# Designing a minibinder for a cyclin-like protein

The target is a cyclin-like domain-containing protein from Mesangiospermae.

Target sequence: MAANFWTSSHYKQLVEQDKIDVVHPIDKERGLTLEEFKLIKIHMTNHIWRLAQHVKVRQRVIATAVTYFRRVYTRKSLTEYDPRLVTPTCLYLASKAEESTVQARLLVFYIKKMCTDEKYRCEIKDILEMEMKLLEALDYYLVVFHPYRPLLQ

Starting binder: DLERIREKIEKADNVEELDILLDELDQLEASGADSEEIRAARSQILSQLFRLMRQEMSPEDFYRAVSILFRLASR

The two are predicted to dock like this:
């Protein structure tokens, strides 16, 4: 198990994720520090956890969704890919990749229940449109290898 | 007027206050307030926003924080 892990493409992806925690040039030029960027990602992770509690997905789905948005933001800016929409869409996409599909309408329902701010509206079509953008940004690499599989289950 | 807003930004305790103060800044900018002073106040809002983000946030506050970030980015 460990020997095959060290030579696999999944190990290479995990090491690359750890090394790619940097601020996109567009966000950096707007004054976003690495520390501030990490704060946004922490809150995105917490939001995924809250949504996951409502839609009752496995921890594996959550971990995959977090991996997706972390990879997306190595290639895309926060202003191009709105964290408020990327978060639920990553969970939606991860649920399908882990064969535990969550309906987009359910995600929208809980977002509206959790967030009553009239200035932001999320609709099912927004999630579906963002899904296509995320697939392209991820180069359709949706499978995530979890080295701690027994612990995540 | 602008000075009073900047004092409120410095003392803001929550994200909703920053959102309201940004609305006030937008109104002053539309009324012809000095653009350099408006830019400084917007930078001050950004600093206070991340100070608040170092604490746990509700989903509503997180969404509002992102909204503020986008409004500041759009100038």
């Amino acid at each position: 198990m460990a020997a095959n892990f060290w030579t696999s493409s999944h190990y290479k992806q995990l090491v690359e994720q750890d090394k790619i925690d940097v601020v996109h040039p567009i966000d950096k030029e707007r004054g976003l520090t690495l520390e501030e960027f990490k704060l946004i990602k922490i809150h995105m992770t917490n939001h995924i956890w809250r949504l996951a509690q409502h839609v009752k997905v496995r921890q594996r789905v959550i971990a995959t969704a977090v991996t997706y948005f972390r990879r997306v933001y190595t290639r895309k800016s926060l202003t191009e890919y709105d964290p408020r929409l990327v978060t639920p869409t990553c969970l939606y996409l991860a649920s399908k990749a882990e064969e535990s599909t969550v309906q987009a309408r359910l995600l929208v329902f809980y977002i509206k229940k959790m967030c009553t701010d009239e200035k932001y509206r999320c609709e099912i079509k927004d999630i579906l449109e963002m899904e296509m953008k995320l697939l392209e940004a991820l180069d359709y690499y949706l499978v995530v290898f979890h080295p701690y599989r027994p612990l995540l289950q | 007027d602008l000075e009073r807003i900047r004092e409120k930004i410095e003392k803001a305790d929550n994200v909703e206050e920053l959102d309201i103060l940004l609305d006030e800044l937008d109104q002053l900018e539309a009324s012809g307030a000095d653009s350099e002073e408006i830019r400084a106040a917007r930078s001050q809002i950004l600093s206070q926003l991340f100070r608040l983000m170092r604490q746990e946030m509700s989903p509503e506050d997180f969404y509002r924080a992102v909204s503020i970030l986008f409004r500041l980015a759009s100038r």

Every structure and binding outcome here is a computed prediction, not an assay result.

## The binder's fourth helix and its neighbours

Binder Ser67 grazes target Arg84, and binder Arg71 lies near the like-charged target Lys119. What would you expect Ser67 to Tyr and Arg71 to Trp to do to binding?

Weaken it, the prediction says. Tyr67 rests against target Lys119 and Tyr120, but Trp71 finds no steady partner. Hydrogen bonds to target Thr116 and the Arg84 backbone disappear, perhaps because the added bulk unsettles the helix.

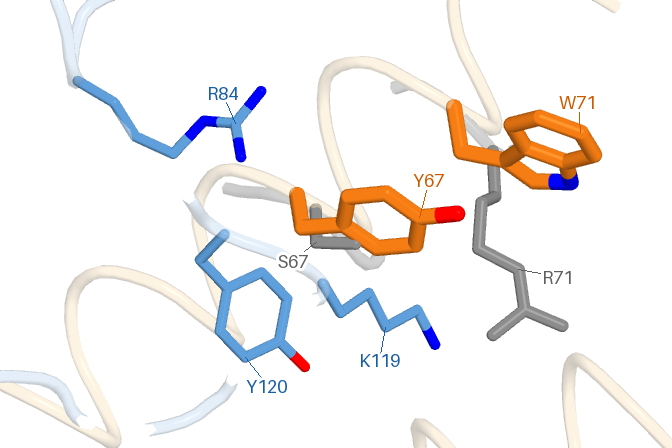
Ser67 to Tyr and Arg71 to Trp, old side chains gray and new orange, with target Arg84, Lys119 and Tyr120 in blue. These views use one predicted model apiece and draw its polar contacts as dashes; the description keeps to bonds found in a majority of the models.

Binder Val66 sits against target Pro83 and Arg84, next to binder Ser67. Would swapping the current lead for a variant with Val66 to Met and Ser67 to Asp improve it?

No, the predicted change is lateral. Met66 also reaches target Ile40, and Asp67 forms a salt bridge with target Arg84. Losing the hydrogen bond to that arginine's backbone may offset these gains. The starting design stays.

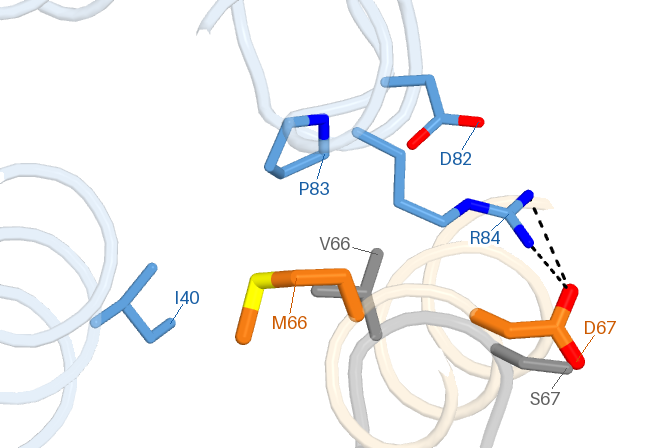
Val66 to Met and Ser67 to Asp, with target Ile40, Pro83 and Arg84.

The binder's loop residue Met57 touches target His43 and makes a backbone hydrogen bond to target Arg50. Binder Tyr63 nestles among target His47, Arg84, Ile111, Cys115 and Tyr120, hydrogen-bonding to His47 and the Arg84 backbone. Do Met57 to Arg and Tyr63 to Phe impair binding?

Yes, predicted binding is impaired. Phe63 keeps the packing without the hydrogen bonds, while Arg57 has no lasting contact, possibly repelled by target Arg50. This round cannot separate the replacements.

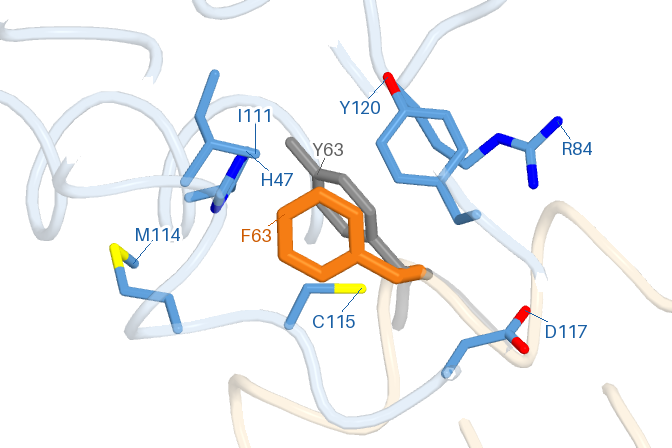
Tyr63 to Phe, with target His47, Arg84, Met114 and Tyr120.

Binder Met53, on the third helix, lies against target Ile40 and His43, while binder Tyr63 fills the site beside target His47. Is binding enhanced by Met53 to Leu with Tyr63 to Ala?

No, in the model it is diminished. Leu53 keeps target His43 but loses Ile40, and Ala63 reaches only target Arg84 and Tyr120. Lost packing at either position could be responsible.

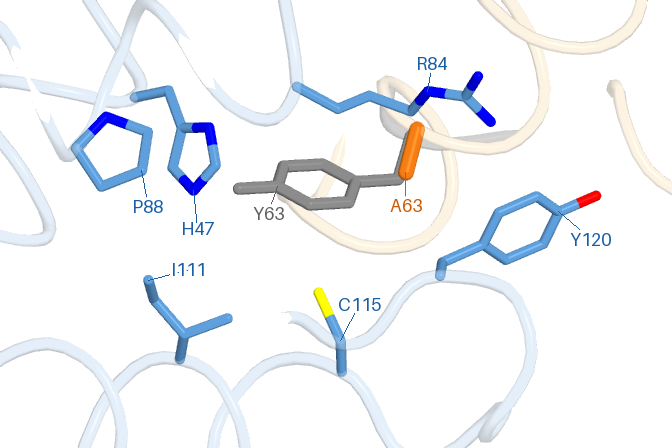
Tyr63 to Ala, with target His47, Arg84, Ile111 and Tyr120.

Binder Asp23, on the second helix, forms a salt bridge with target Lys119. If we swap in Asp23 to Ser along with Tyr63 to Phe, does the binder hold on any differently?

Not really; the computed hold is about the same. Ser23 loses contact, while Phe63 preserves the ring's packing. Both the bridge and the hydroxyl seem dispensable, which points toward Arg57 in the earlier setback.

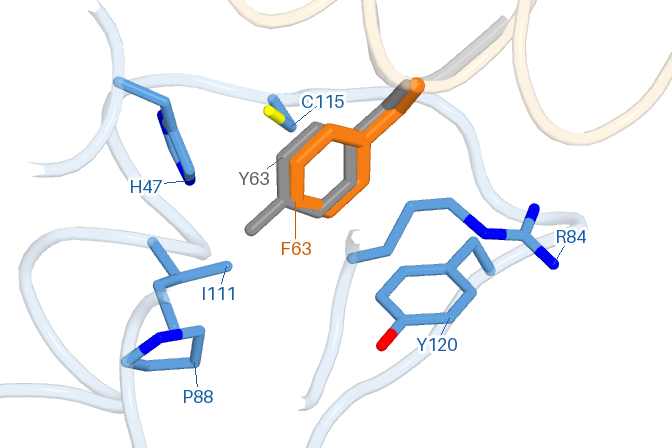
Tyr63 to Phe, with target His47, Arg84, Ile111 and Cys115.

Binder Phe70 lies against target Leu78, Thr79, Asp82 and Pro83. What would you expect Phe70 to Tyr to do to binding?

Probably nothing, by the prediction. Tyr70 hydrogen-bonds to the backbones of target Leu78 and Asp82 but loses packing against Leu78. The bonds may merely repay the cost of taking a hydroxyl out of water.

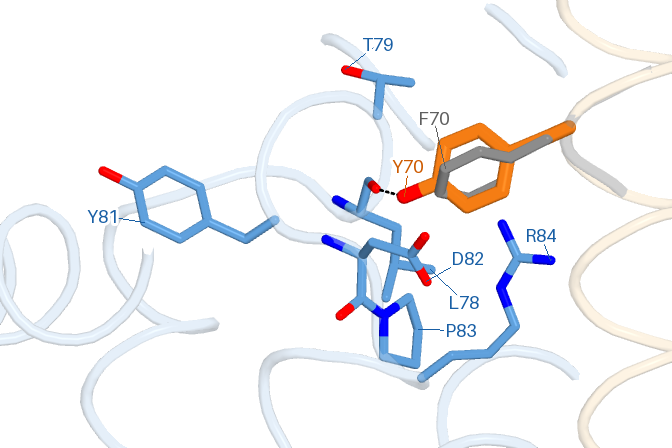
Phe70 to Tyr, with target Leu78, Thr79, Asp82 and Pro83.

## Around the binder's third helix and loop

Binder Phe50 covers target Leu32, Glu36 and Ile40. Would exchanging the current lead for the Phe50 to Tyr variant be an improvement?

No, it is a predicted setback. Tyr50 retains target Leu32 and Glu36 but loses Ile40. A hydroxyl probably fits this largely greasy patch poorly.

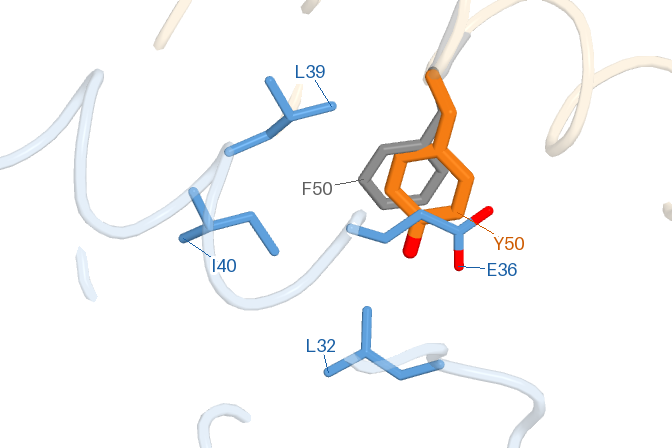
Phe50 to Tyr, with target Leu32, Glu36, Leu39 and Ile40.

Binder Met57 leans on target His43 and bonds through its backbone to target Arg50. Does Met57 to Leu impair binding?

No, modelled binding is left intact. Leu57 keeps both contacts, suggesting that another hydrophobic side chain of similar size will serve.

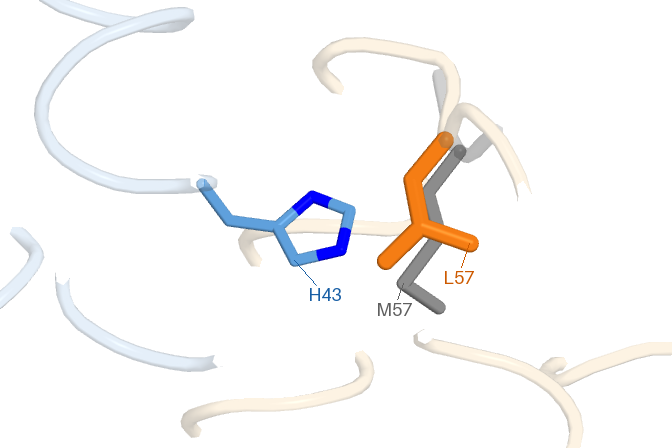
Met57 to Leu, with target His43.

Neither binder Leu22, on the second helix, nor binder Leu46, on the third, steadily touches the target. Is binding enhanced by Leu22 to Glu with Leu46 to Lys?

Yes, predicted binding is enhanced, and both replacements enter the current lead. Lys46 forms a salt bridge with target Glu36 and a hydrogen bond to the target Gly31 backbone, while Glu22 has no steady partner. This new polar anchor plausibly outweighs contacts lost at binder Met57 and Leu69, although neither replacement is tested alone.

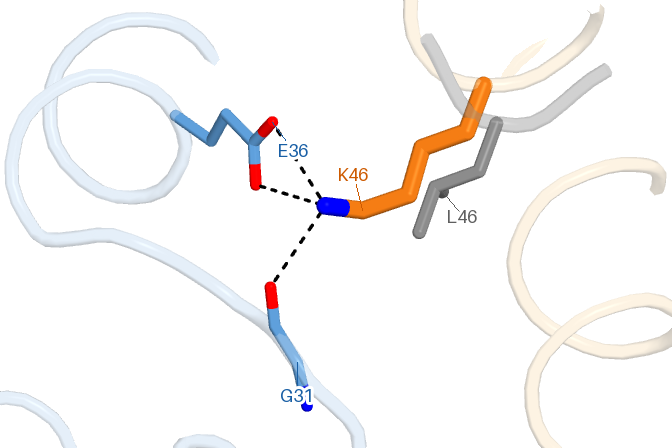
Leu46 to Lys, with target Gly31 and Glu36.

Binder Met53 contacts target Ile40 and His43, and binder Val66 contacts target Pro83 and Arg84. If we bring in Met53 to Thr and Val66 to Ala, does the hold change?

Yes, the predicted hold is far weaker. The binder adopts a different pose, with Thr53 against target Trp49 and Ala66 disengaged. Shrinking both hydrophobic side chains may remove the support for the original arrangement.

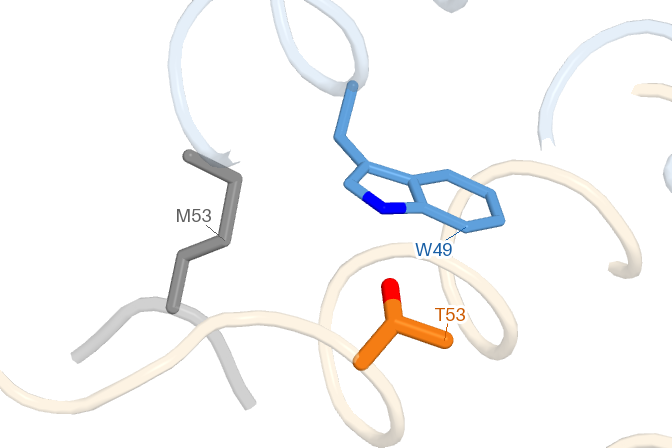
Met53 to Thr, with target Trp49 and the old binder laid onto the new pose.

Binder Ser58, in the loop, has no stable contact, while binder Phe62 rests on target Ile40, His43 and Met44. What would you expect from Ser58 to Thr with Phe62 to Leu?

Probably no change in predicted binding. Thr58 only brushes target Arg50, and Leu62 meets target His43, Met44 and His47. An aromatic ring seems unnecessary at binder position 62.

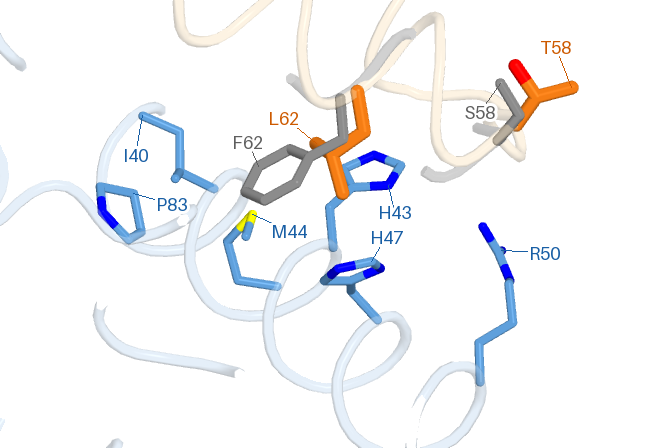
Phe62 to Leu and Ser58 to Thr, with target His43, Met44, His47 and Arg50.

In the current lead, binder Met57 touches only target His43. Would switching to the Met57 to Leu variant now be an improvement?

No, the model shows a sideways move. Leu57 keeps that contact and restores the backbone hydrogen bond to target Arg50, which therefore seems to contribute little.

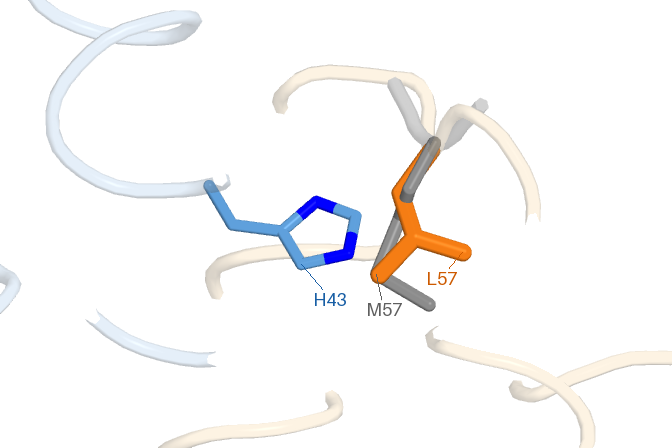
Met57 to Leu, beside target His43.

## The polar edge of the interface

Binder Asp19 forms a salt bridge with target Lys119 but lies near the like-charged target Asp117. Binder Glu60 touches target Cys115 and hydrogen-bonds to target Thr116. Do Asp19 to Ser and Glu60 to Asn impair binding?

No, it is predicted to stay intact. Ser19 hydrogen-bonds to target Lys119, and Asn60 to target Thr116 and the Asp117 backbone. Neutral polar groups appear adequate, perhaps because attraction and repulsion are removed together.

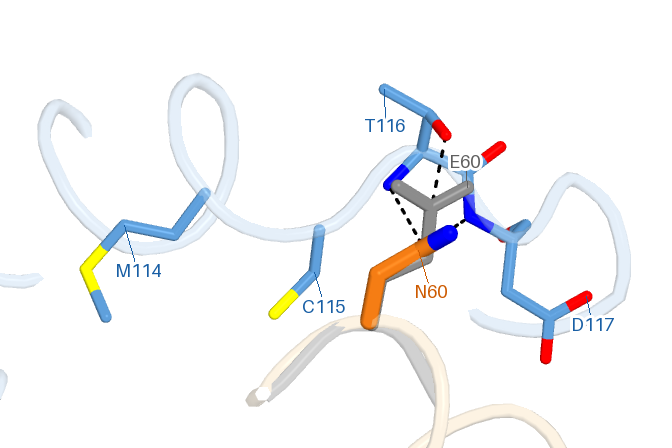
Glu60 to Asn, with target Cys115, Thr116 and Asp117.

Binder Gln55 skims target His43, and binder Arg64 forms a salt bridge with target Asp117. Is binding enhanced by Gln55 to Ala with Arg64 to Leu?

No, computed binding is greatly diminished. The pose shifts, leaving Leu64 against target Leu39 and Ala55 without a partner. The lost bridge may have helped position the fourth helix, though either replacement could contribute.

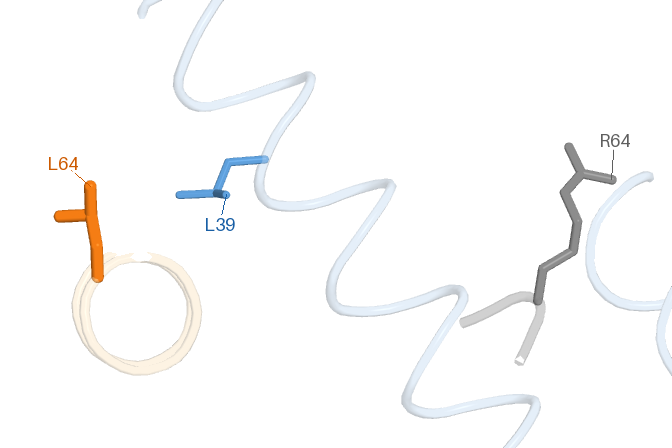
Arg64 to Leu, with target Leu39 and the old binder laid onto the new pose.

## The hydrophobic face and its rim

Binder Met53 lies on target Ile40 and His43, while binder Glu56 just reaches target Arg50. With Met53 to Phe and Glu56 to Gln, does the binder hold on differently?

Not really, according to the model. Phe53 keeps target His43 and trades Ile40 for Leu39, while Gln56 brushes target His43. A large ring can apparently stand in for methionine.

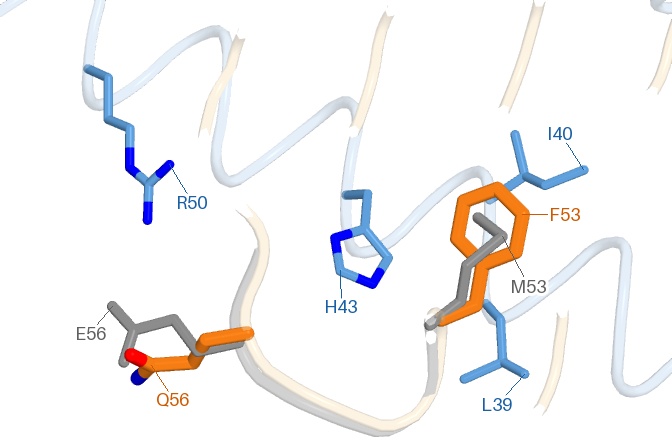
Met53 to Phe and Glu56 to Gln, with target Leu39, Ile40, His43 and Arg50.

Binder Leu69, on the fourth helix, makes only glancing contact with target Ile40. What would you expect Leu69 to Tyr to do to binding?

Strengthen it, the prediction says, and the replacement joins the current lead. Tyr69 settles against target Leu32, and other binder residues gain packing on target Arg30, Leu39 and Arg84. The longer side chain probably spans a gap that leucine leaves open.

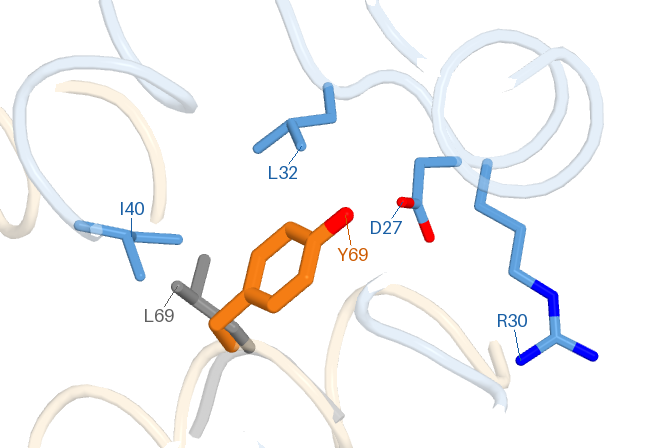
Leu69 to Tyr, with target Asp27, Arg30, Leu32 and Ile40.

Binder Glu60 contacts target Cys115 and Thr116, and binder Phe70 now covers target Leu78, Asp82, Pro83 and Arg84. Would adopting Glu60 to Thr and Phe70 to Tyr improve the current lead?

No, predicted binding is about level, so neither is kept. Thr60 hydrogen-bonds to target Thr116, and Tyr70 to the target Leu78 backbone. Again, new bonds may simply replace those made with water.

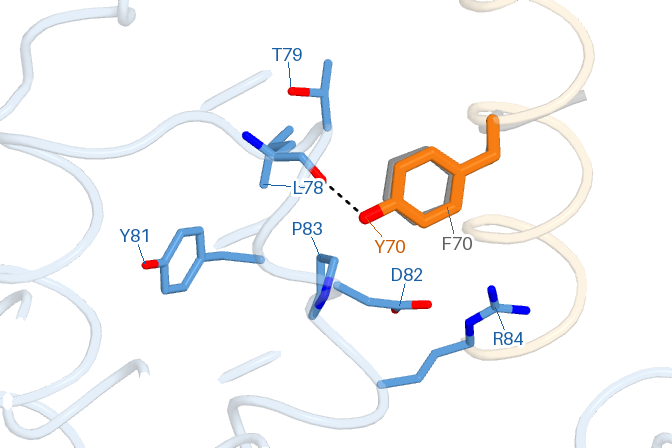
Phe70 to Tyr, with target Leu78, Asp82, Pro83 and Arg84.

## What this target wants from a binder

The best design carries Leu22 to Glu, Leu46 to Lys and Leu69 to Tyr, and is predicted to bind better than the start, with a confidently modelled interface.

Final binder: DLERIREKIEKADNVEELDILEDELDQLEASGADSEEIRAARSQIKSQLFRLMRQEMSPEDFYRAVSIYFRLASR

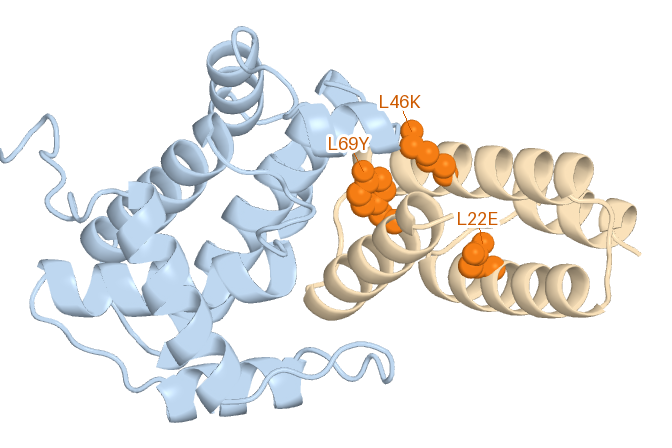
The final complex, target pale blue and binder pale orange, with side chains that differ from the start as orange spheres.

The predictions favor a hydrophobic face built from binder positions 50, 53, 57, 62, 63, 66 and 70. Position 50 prefers Phe to Tyr, while 63 and 70 accept either ring. Leu serves at 57 and, in paired replacements, so do Phe at 53, Leu at 62 and Met at 66.

Around that face, they favor binder Tyr69 reaching target Leu32 and, less certainly, binder Lys46 and Arg64 opposite target Glu36 and Asp117. Binder positions 19, 23 and 60 tolerate neutral polar residues.

The paired setbacks suggest avoiding small side chains at binder positions 53, 63 and 66, arginine at 57, bulky rings at 67 and 71 together, and nonpolar residues at 55 and 64 together. An extra hydrogen bond alone is no assurance of stronger predicted binding.